The starting design is a nanobody that sits against strands of small ribosomal subunit protein uS8 from Helicobacter acinonychis.

Target: MVNDIIADSLTRLRNASMRRLEFTQLYYAKIVVSILEIFKEKGFIKDFNIKDKDKKQSVYVQLAYDEKGYSKISEVKRLSKPGRRVYKQKNELKRFKNGYGVIVVSTSKGVITNEEAYRQNVGGEVLCSIW

Starting nanobody: QVQLVESGGGLVQAGDSLRVSCAGSGFFSRLKAMGWFRQAPGKEREFVASIVFDVWTLYADSVRGRFTISRDNAESMMYLQMNSLKPEDTAVYYCAADYASGFTSRRSESYDYWGQGTQVTVSS

Its CDR2 loop covers target Phe23 and Tyr60, CDR3 pairs backbones with target Glu22, Phe23 and Gln25, and CDR1 reaches target Gln25 and Lys53. Numbering is sequential along each chain, with no antibody scheme.

All structures and outcomes here are model predictions, not experimental findings. Each variant is built on and compared with the template, the best nanobody so far.

## Positions 55 and 104

What comes of tryptophan in place of Val55, which rests on target Asn49 and Lys51, and histidine in place of Thr104, which hydrogen-bonds to target Glu22's backbone?

The variant is far inferior by the score and has no reliable pose. Either larger side chain may crowd the interface.

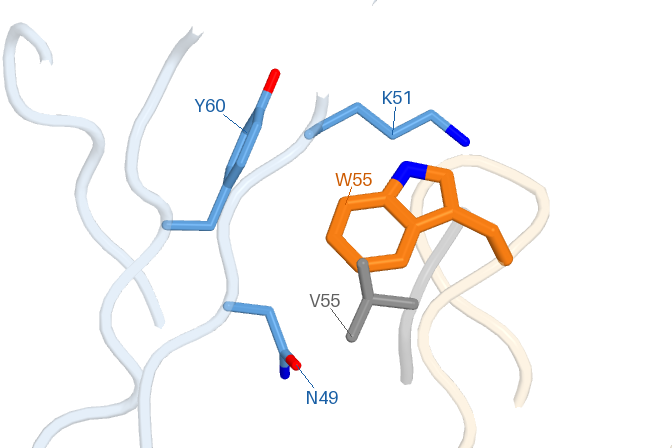
Tryptophan (orange) in place of Val55 (gray), with target Asn49, Lys51 and Tyr60 (blue). Only one of the repeated predictions is pictured each time, with dashes for its possible hydrogen bonds; a bond that most other predictions lack is treated as absent in the text.

## Positions 53 and 103

How about tryptophan in place of Phe53, which touches target Phe23 and Tyr60, and methionine in place of Phe103, a backbone partner of target Glu22 and Phe23?

Together they are predicted to destabilize the complex greatly. The nanobody's placement becomes uncertain, obscuring the cause.

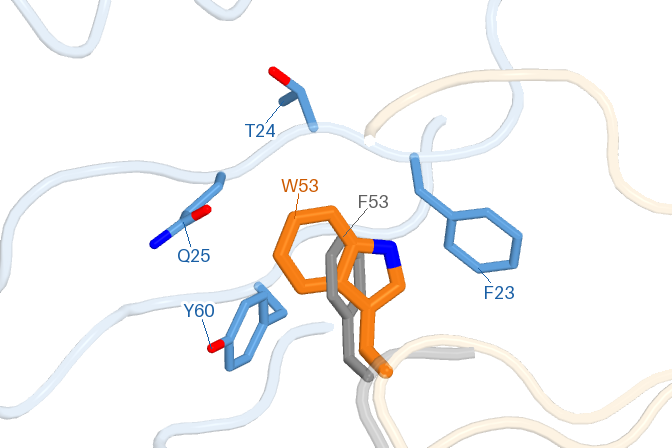
Tryptophan in place of Phe53, with target Phe23 and Tyr60.

## Position 56

Nanobody Trp56 contacts target Phe23, Asp47 through Asn49, and Tyr60 through Gln62, hydrogen-bonding to Asp47. Can asparagine take its place?

Severe destabilization is predicted, with no dependable pose. Asparagine can hydrogen-bond, but probably cannot cover the surface that the broad indole ring buries.

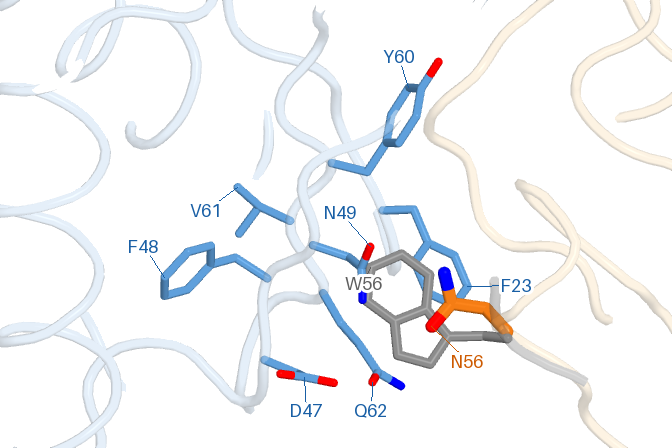
Asparagine in place of Trp56, overlaid on the template's pose, with target Phe23, Asp47 and Tyr60.

## Positions 101 and 102

What follows from aspartate in place of Ser101, which touches and pairs backbones with target Gln25, and glutamate in place of Gly102, which grazes target Leu21, Phe23 and Thr24?

The score hardly moves, so the template stays. Asp101 keeps serine's contacts, while Glu102 gains a salt bridge to target Arg19, a hydrogen bond to Thr24, and packing against Leu21 and Thr24. Stripping water from the charges may offset these gains.

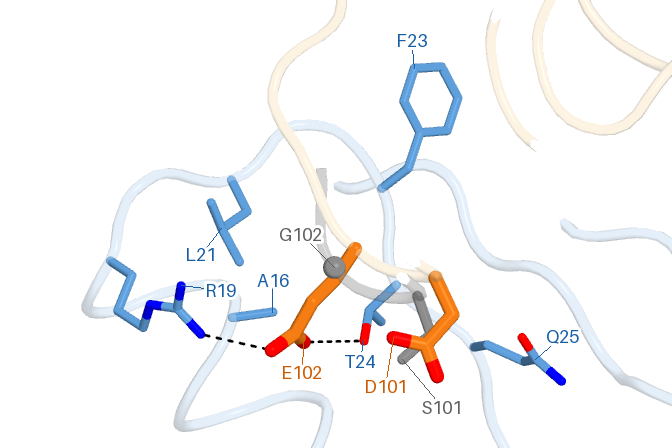
Aspartate and glutamate in place of Ser101 and Gly102, with target Arg19, Thr24 and Gln25.

## Position 101

And tyrosine in place of Ser101, against that same target Gln25?

It is about level by the score and is not kept. Tyrosine retains the packing and backbone bond, suggesting that the side chain matters little. Nanobody Lys32 loses its hydrogen bond to target Gln25.

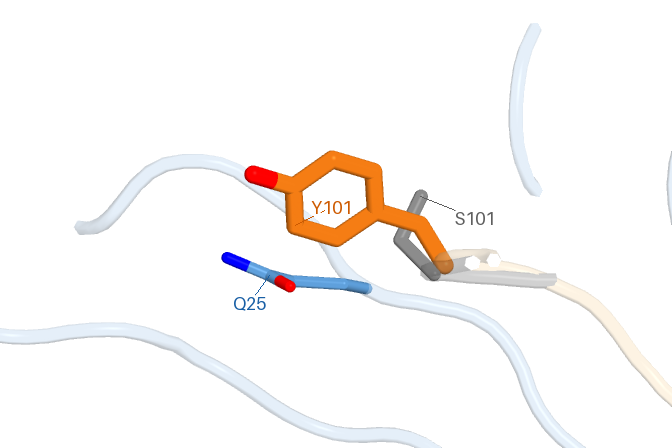
Tyrosine in place of Ser101, with target Gln25.

## Position 32

What does asparagine do in place of Lys32, which hydrogen-bonds to target Gln25?

It is predicted to stabilize the complex and joins the template. Asn32 only brushes target Gln25, so contacts do not explain the gain; confining a flexible, charged lysine may have been costly.

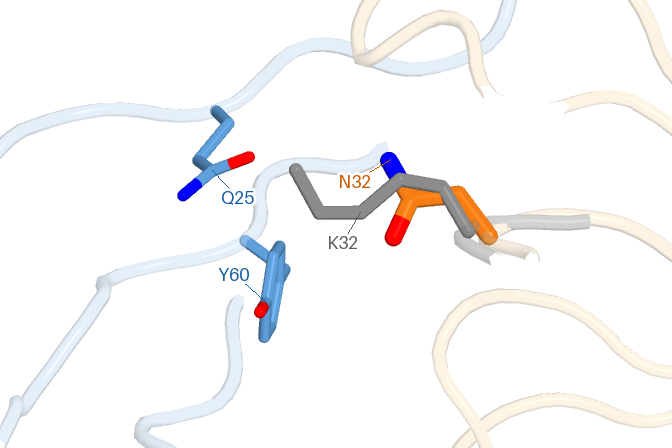
Asparagine in place of Lys32, with target Gln25 and Tyr60.

## Positions 56 and 103

What happens with glycine in place of Trp56, which spans target Phe23, Asp47 and Tyr60, and leucine in place of Phe103, which leans on target Phe23 and pairs backbones there?

By the score this is far inferior, and no trustworthy pose emerges. Losing the indole probably suffices, given the earlier result at 56, so leucine's effect is unknown.

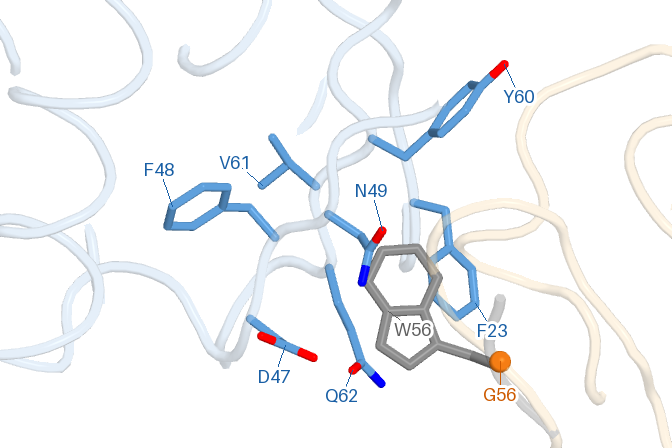
Glycine in place of Trp56, overlaid on the template's pose, with target Phe23, Asp47 and Tyr60.

## Positions 33 and 104

What about leucine in place of Ala33, which lacks steady target contact, and asparagine in place of Thr104, which touches target Glu22 and bonds to its backbone?

The variant is superior by the score and becomes the template. Asn104 keeps the hydrogen bond, Leu33 makes no steady contact, and nanobody Phe53 now reaches target Thr24. The loops may settle differently, but neither substitution can be credited alone.

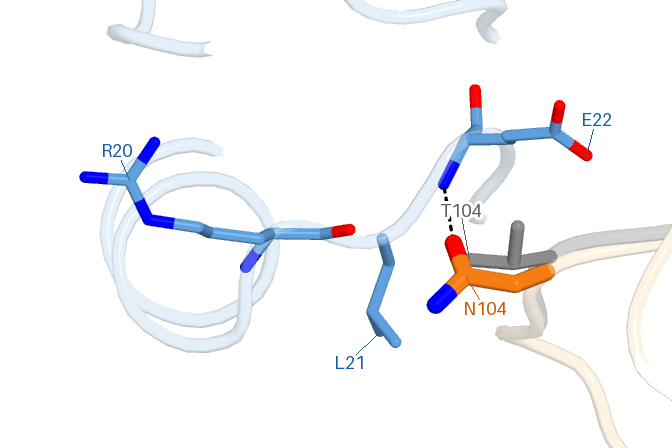
Asparagine in place of Thr104, with target Leu21 and Glu22.

## Position 53

How does aspartate fare in place of Phe53, which lies against target Phe23, Thr24 and Tyr60?

It is predicted to destabilize the complex sharply. Asp53 hydrogen-bonds to target Asn49 and touches Lys51 and Tyr60, but abandons Phe23 and Thr24, while nanobody Trp56 loses target Val61. New polar contacts, here and elsewhere, apparently cannot replace aromatic packing.

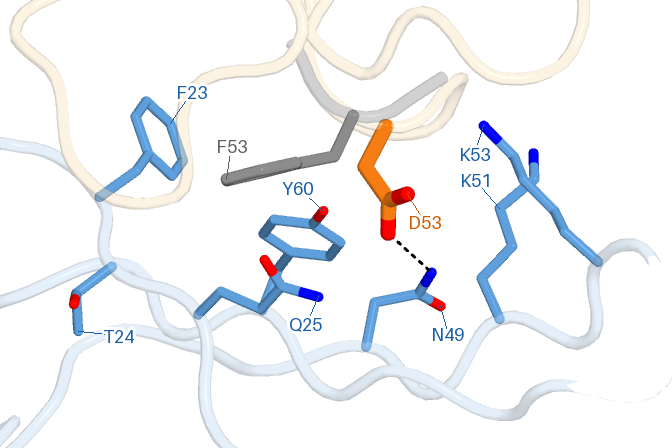
Aspartate in place of Phe53, with target Phe23, Asn49 and Tyr60.

## Positions 30 and 105

What results from aspartate in place of Arg30, which skims target Lys53 and Asp54, and methionine in place of Ser105, whose backbone and hydroxyl both bond to target Glu22?

The pair is much inferior by the score, although nanobody Asp30 and Arg106 gain salt bridges to target Lys53 and Glu22, respectively. Met105 keeps the backbone bond and touches target Glu22 and Phe23; the missing hydroxyl may be the cost.

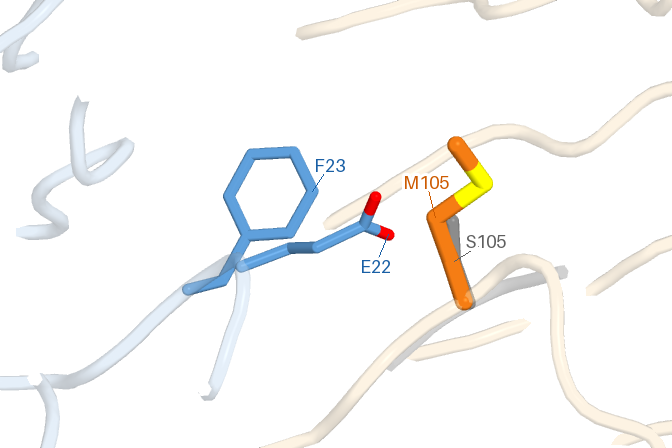
Methionine in place of Ser105, with target Glu22 and Phe23.

## Positions 98 and 107

Neither nanobody Asp98 nor Arg107 steadily contacts the target. What do threonine and proline do in their respective places?

They are predicted to stabilize the complex, and both enter the template. Neither gains steady contact, but nanobody Phe53 reaches target Gln25, and nanobody Asp54 forms a salt bridge with target Lys53. An indirect effect through CDR3's shape is plausible.

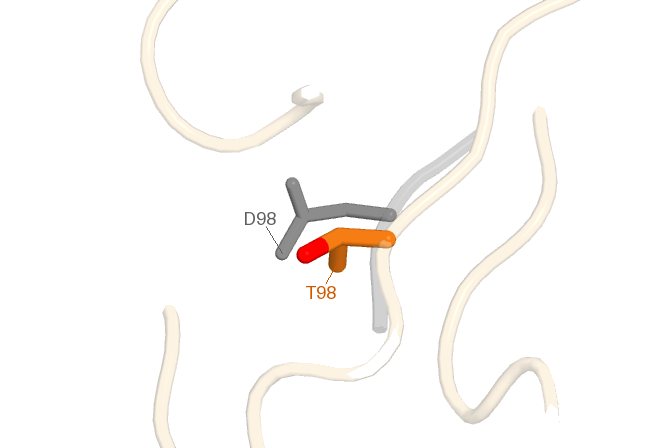
Threonine in place of Asp98, with no target residue close enough to draw.

## Positions 30 and 58

How about glutamate in place of Arg30, now salt-bridged to target Asp54, and tyrosine in place of Leu58, which touches target Phe23?

This variant is inferior by the score. Tyr58 adds a hydrogen bond to target Gln62, but Glu30 sits near target Asp54 and probably repels it. The salt bridge to target Lys53 and some CDR2 packing also disappear.

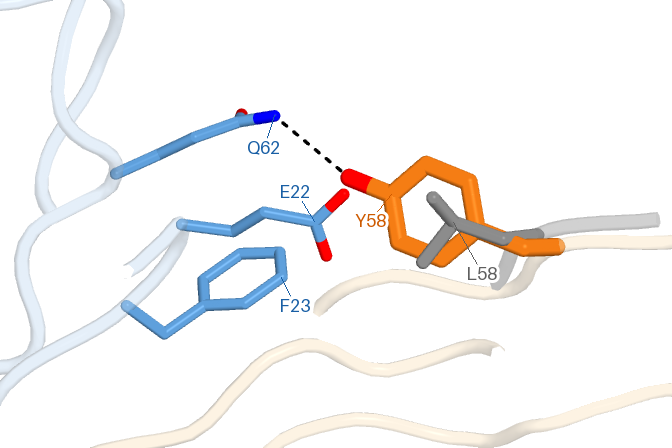
Tyrosine in place of Leu58, with target Phe23 and Gln62.

## Positions 103 and 104

What comes of histidine in place of Phe103, against target Phe23, and methionine in place of Asn104, which touches target Leu21 and bonds to Glu22's backbone?

A large destabilization is predicted. His103 preserves phenylalanine's contacts, but Met104 loses the hydrogen bond, perhaps loosening CDR3. Nanobody Ser101's backbone bond and nanobody Asp54's salt bridge go too.

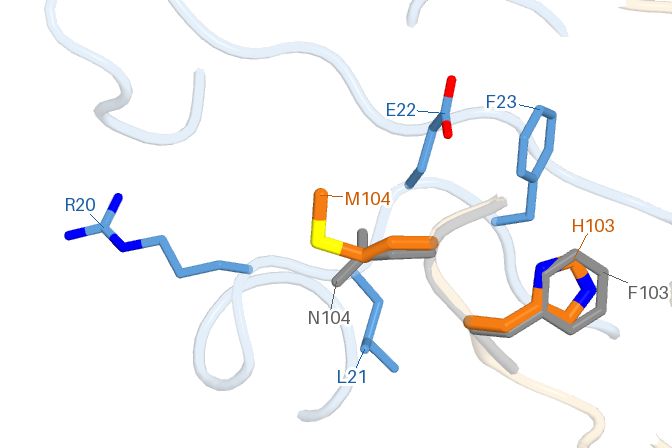
Histidine and methionine in place of Phe103 and Asn104, with target Leu21, Glu22 and Phe23.

## Position 104

What about serine in place of Asn104, beside target Leu21 and Glu22?

Predicted stability is essentially unchanged, and asparagine stays. Contact with target Leu21 and the salt bridge to target Lys53 lapse, but serine keeps the bond to target Glu22's backbone, which may matter more.

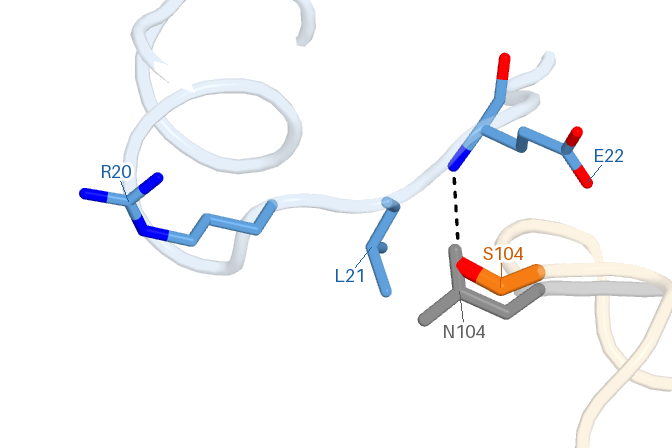
Serine in place of Asn104, with target Leu21 and Glu22.

## Position 52

How does isoleucine fare in place of Val52, which rests on target Phe23?

The two are comparable by the score, so valine remains. Isoleucine touches the same ring, and its extra carbon seemingly adds little.

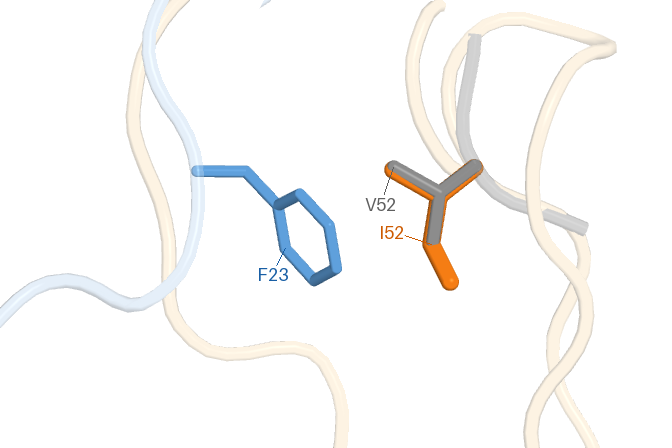
Isoleucine in place of Val52, with target Phe23.

## Positions 101 and 105

What happens with threonine in place of Ser101, paired with target Gln25, and glutamate in place of Ser105, hydrogen-bonded to target Glu22?

The substitutions are predicted to destabilize the complex. Thr101 preserves serine's contacts. Glu105 keeps its backbone bond but trades the hydroxyl for a negative charge beside target Glu22, the likelier cause.

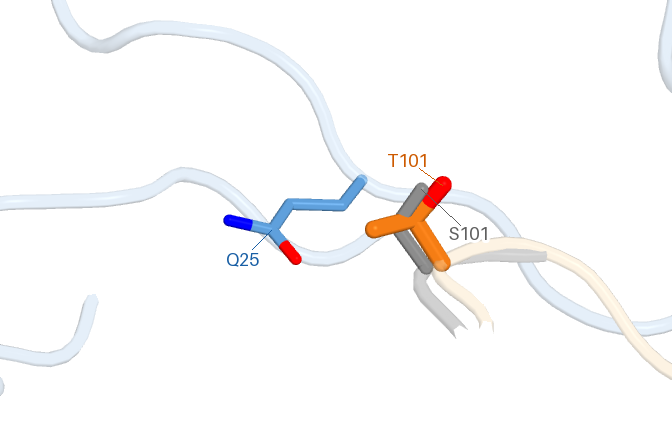
Threonine in place of Ser101, with target Gln25.

## Positions 30 and 55

What follows from glutamine in place of Arg30, salt-bridged to target Asp54, and isoleucine in place of Val55, against target Asn49 and Lys51?

The variant roughly ties with the template, which stays. Gln30 hydrogen-bonds to target Lys53 and Asp54, and Ile55 adds target Tyr60. These gains may balance losing the salt bridge to target Lys53 and nanobody Phe53's contact with target Gln25.

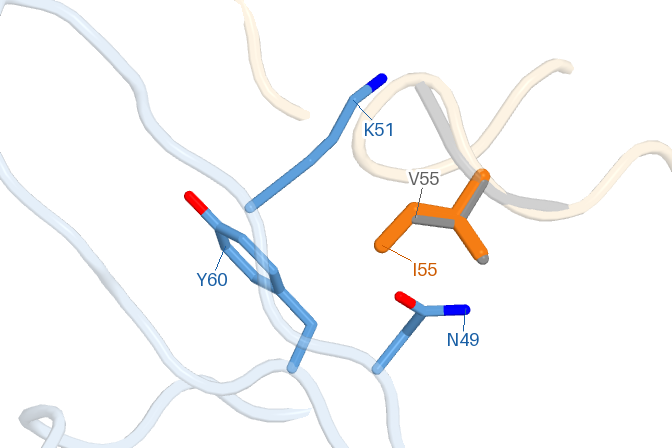
Isoleucine in place of Val55, with target Asn49, Lys51 and Tyr60.

## Positions 102 and 104

What about phenylalanine in place of Gly102, which grazes target Leu21, Phe23 and Thr24, and histidine in place of Asn104, bonded to target Glu22's backbone?

The result is far inferior by the score. Phe102 lies against target Arg19, Leu21 and Thr24, while His104 bonds to target Arg20's backbone instead. The added bulk may distort CDR3's fit.

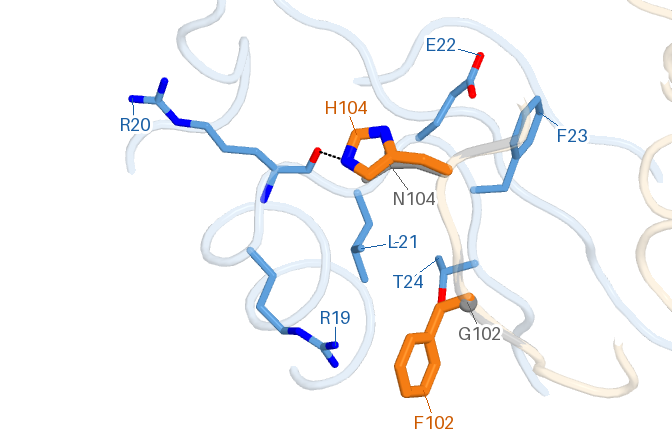
Phenylalanine and histidine in place of Gly102 and Asn104, with target Arg19 through Thr24.

## What the predictions favor

The best design, far superior to the start by the score, carries Asn32, Leu33, Thr98, Asn104 and Pro107.

Its sequence: QVQLVESGGGLVQAGDSLRVSCAGSGFFSRLNLMGWFRQAPGKEREFVASIVFDVWTLYADSVRGRFTISRDNAESMMYLQMNSLKPEDTAVYYCAATYASGFNSRPSESYDYWGQGTQVTVSS

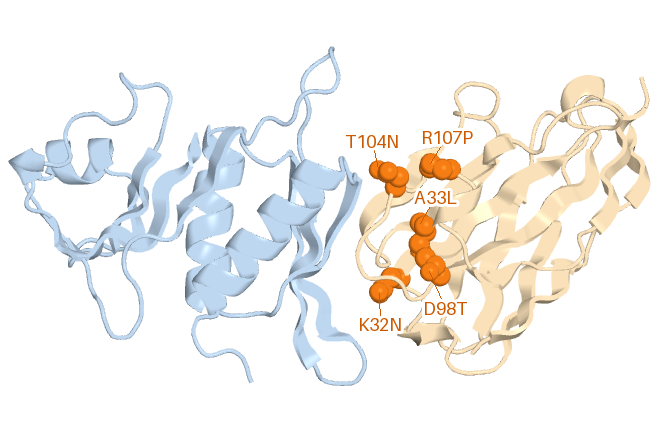
The final complex, with the target pale blue, the nanobody pale orange and substituted side chains as orange spheres.

The predictions favor aromatic cover over target Phe23 and Tyr60, supplied by nanobody Trp56 and Phe53 and flanked by aliphatic residues at 52, 55 and 58. CDR3 contributes backbone pairing through 101, which accepts varied side chains, and 103, where phenylalanine is never replaced alone.

Near target Glu22, they favor compact hydrogen-bond donors: asparagine or serine at nanobody position 104, and serine at 105. Arginine or glutamine at 30 suits target Asp54, and positions without steady contact also deserve attention.

The clearest things to avoid are small polar replacements for the rings at 53 and 56. Paired substitutions also argue, less certainly, against acids at 30 and 105, tryptophan at 55, and bulky side chains at 104 and 105.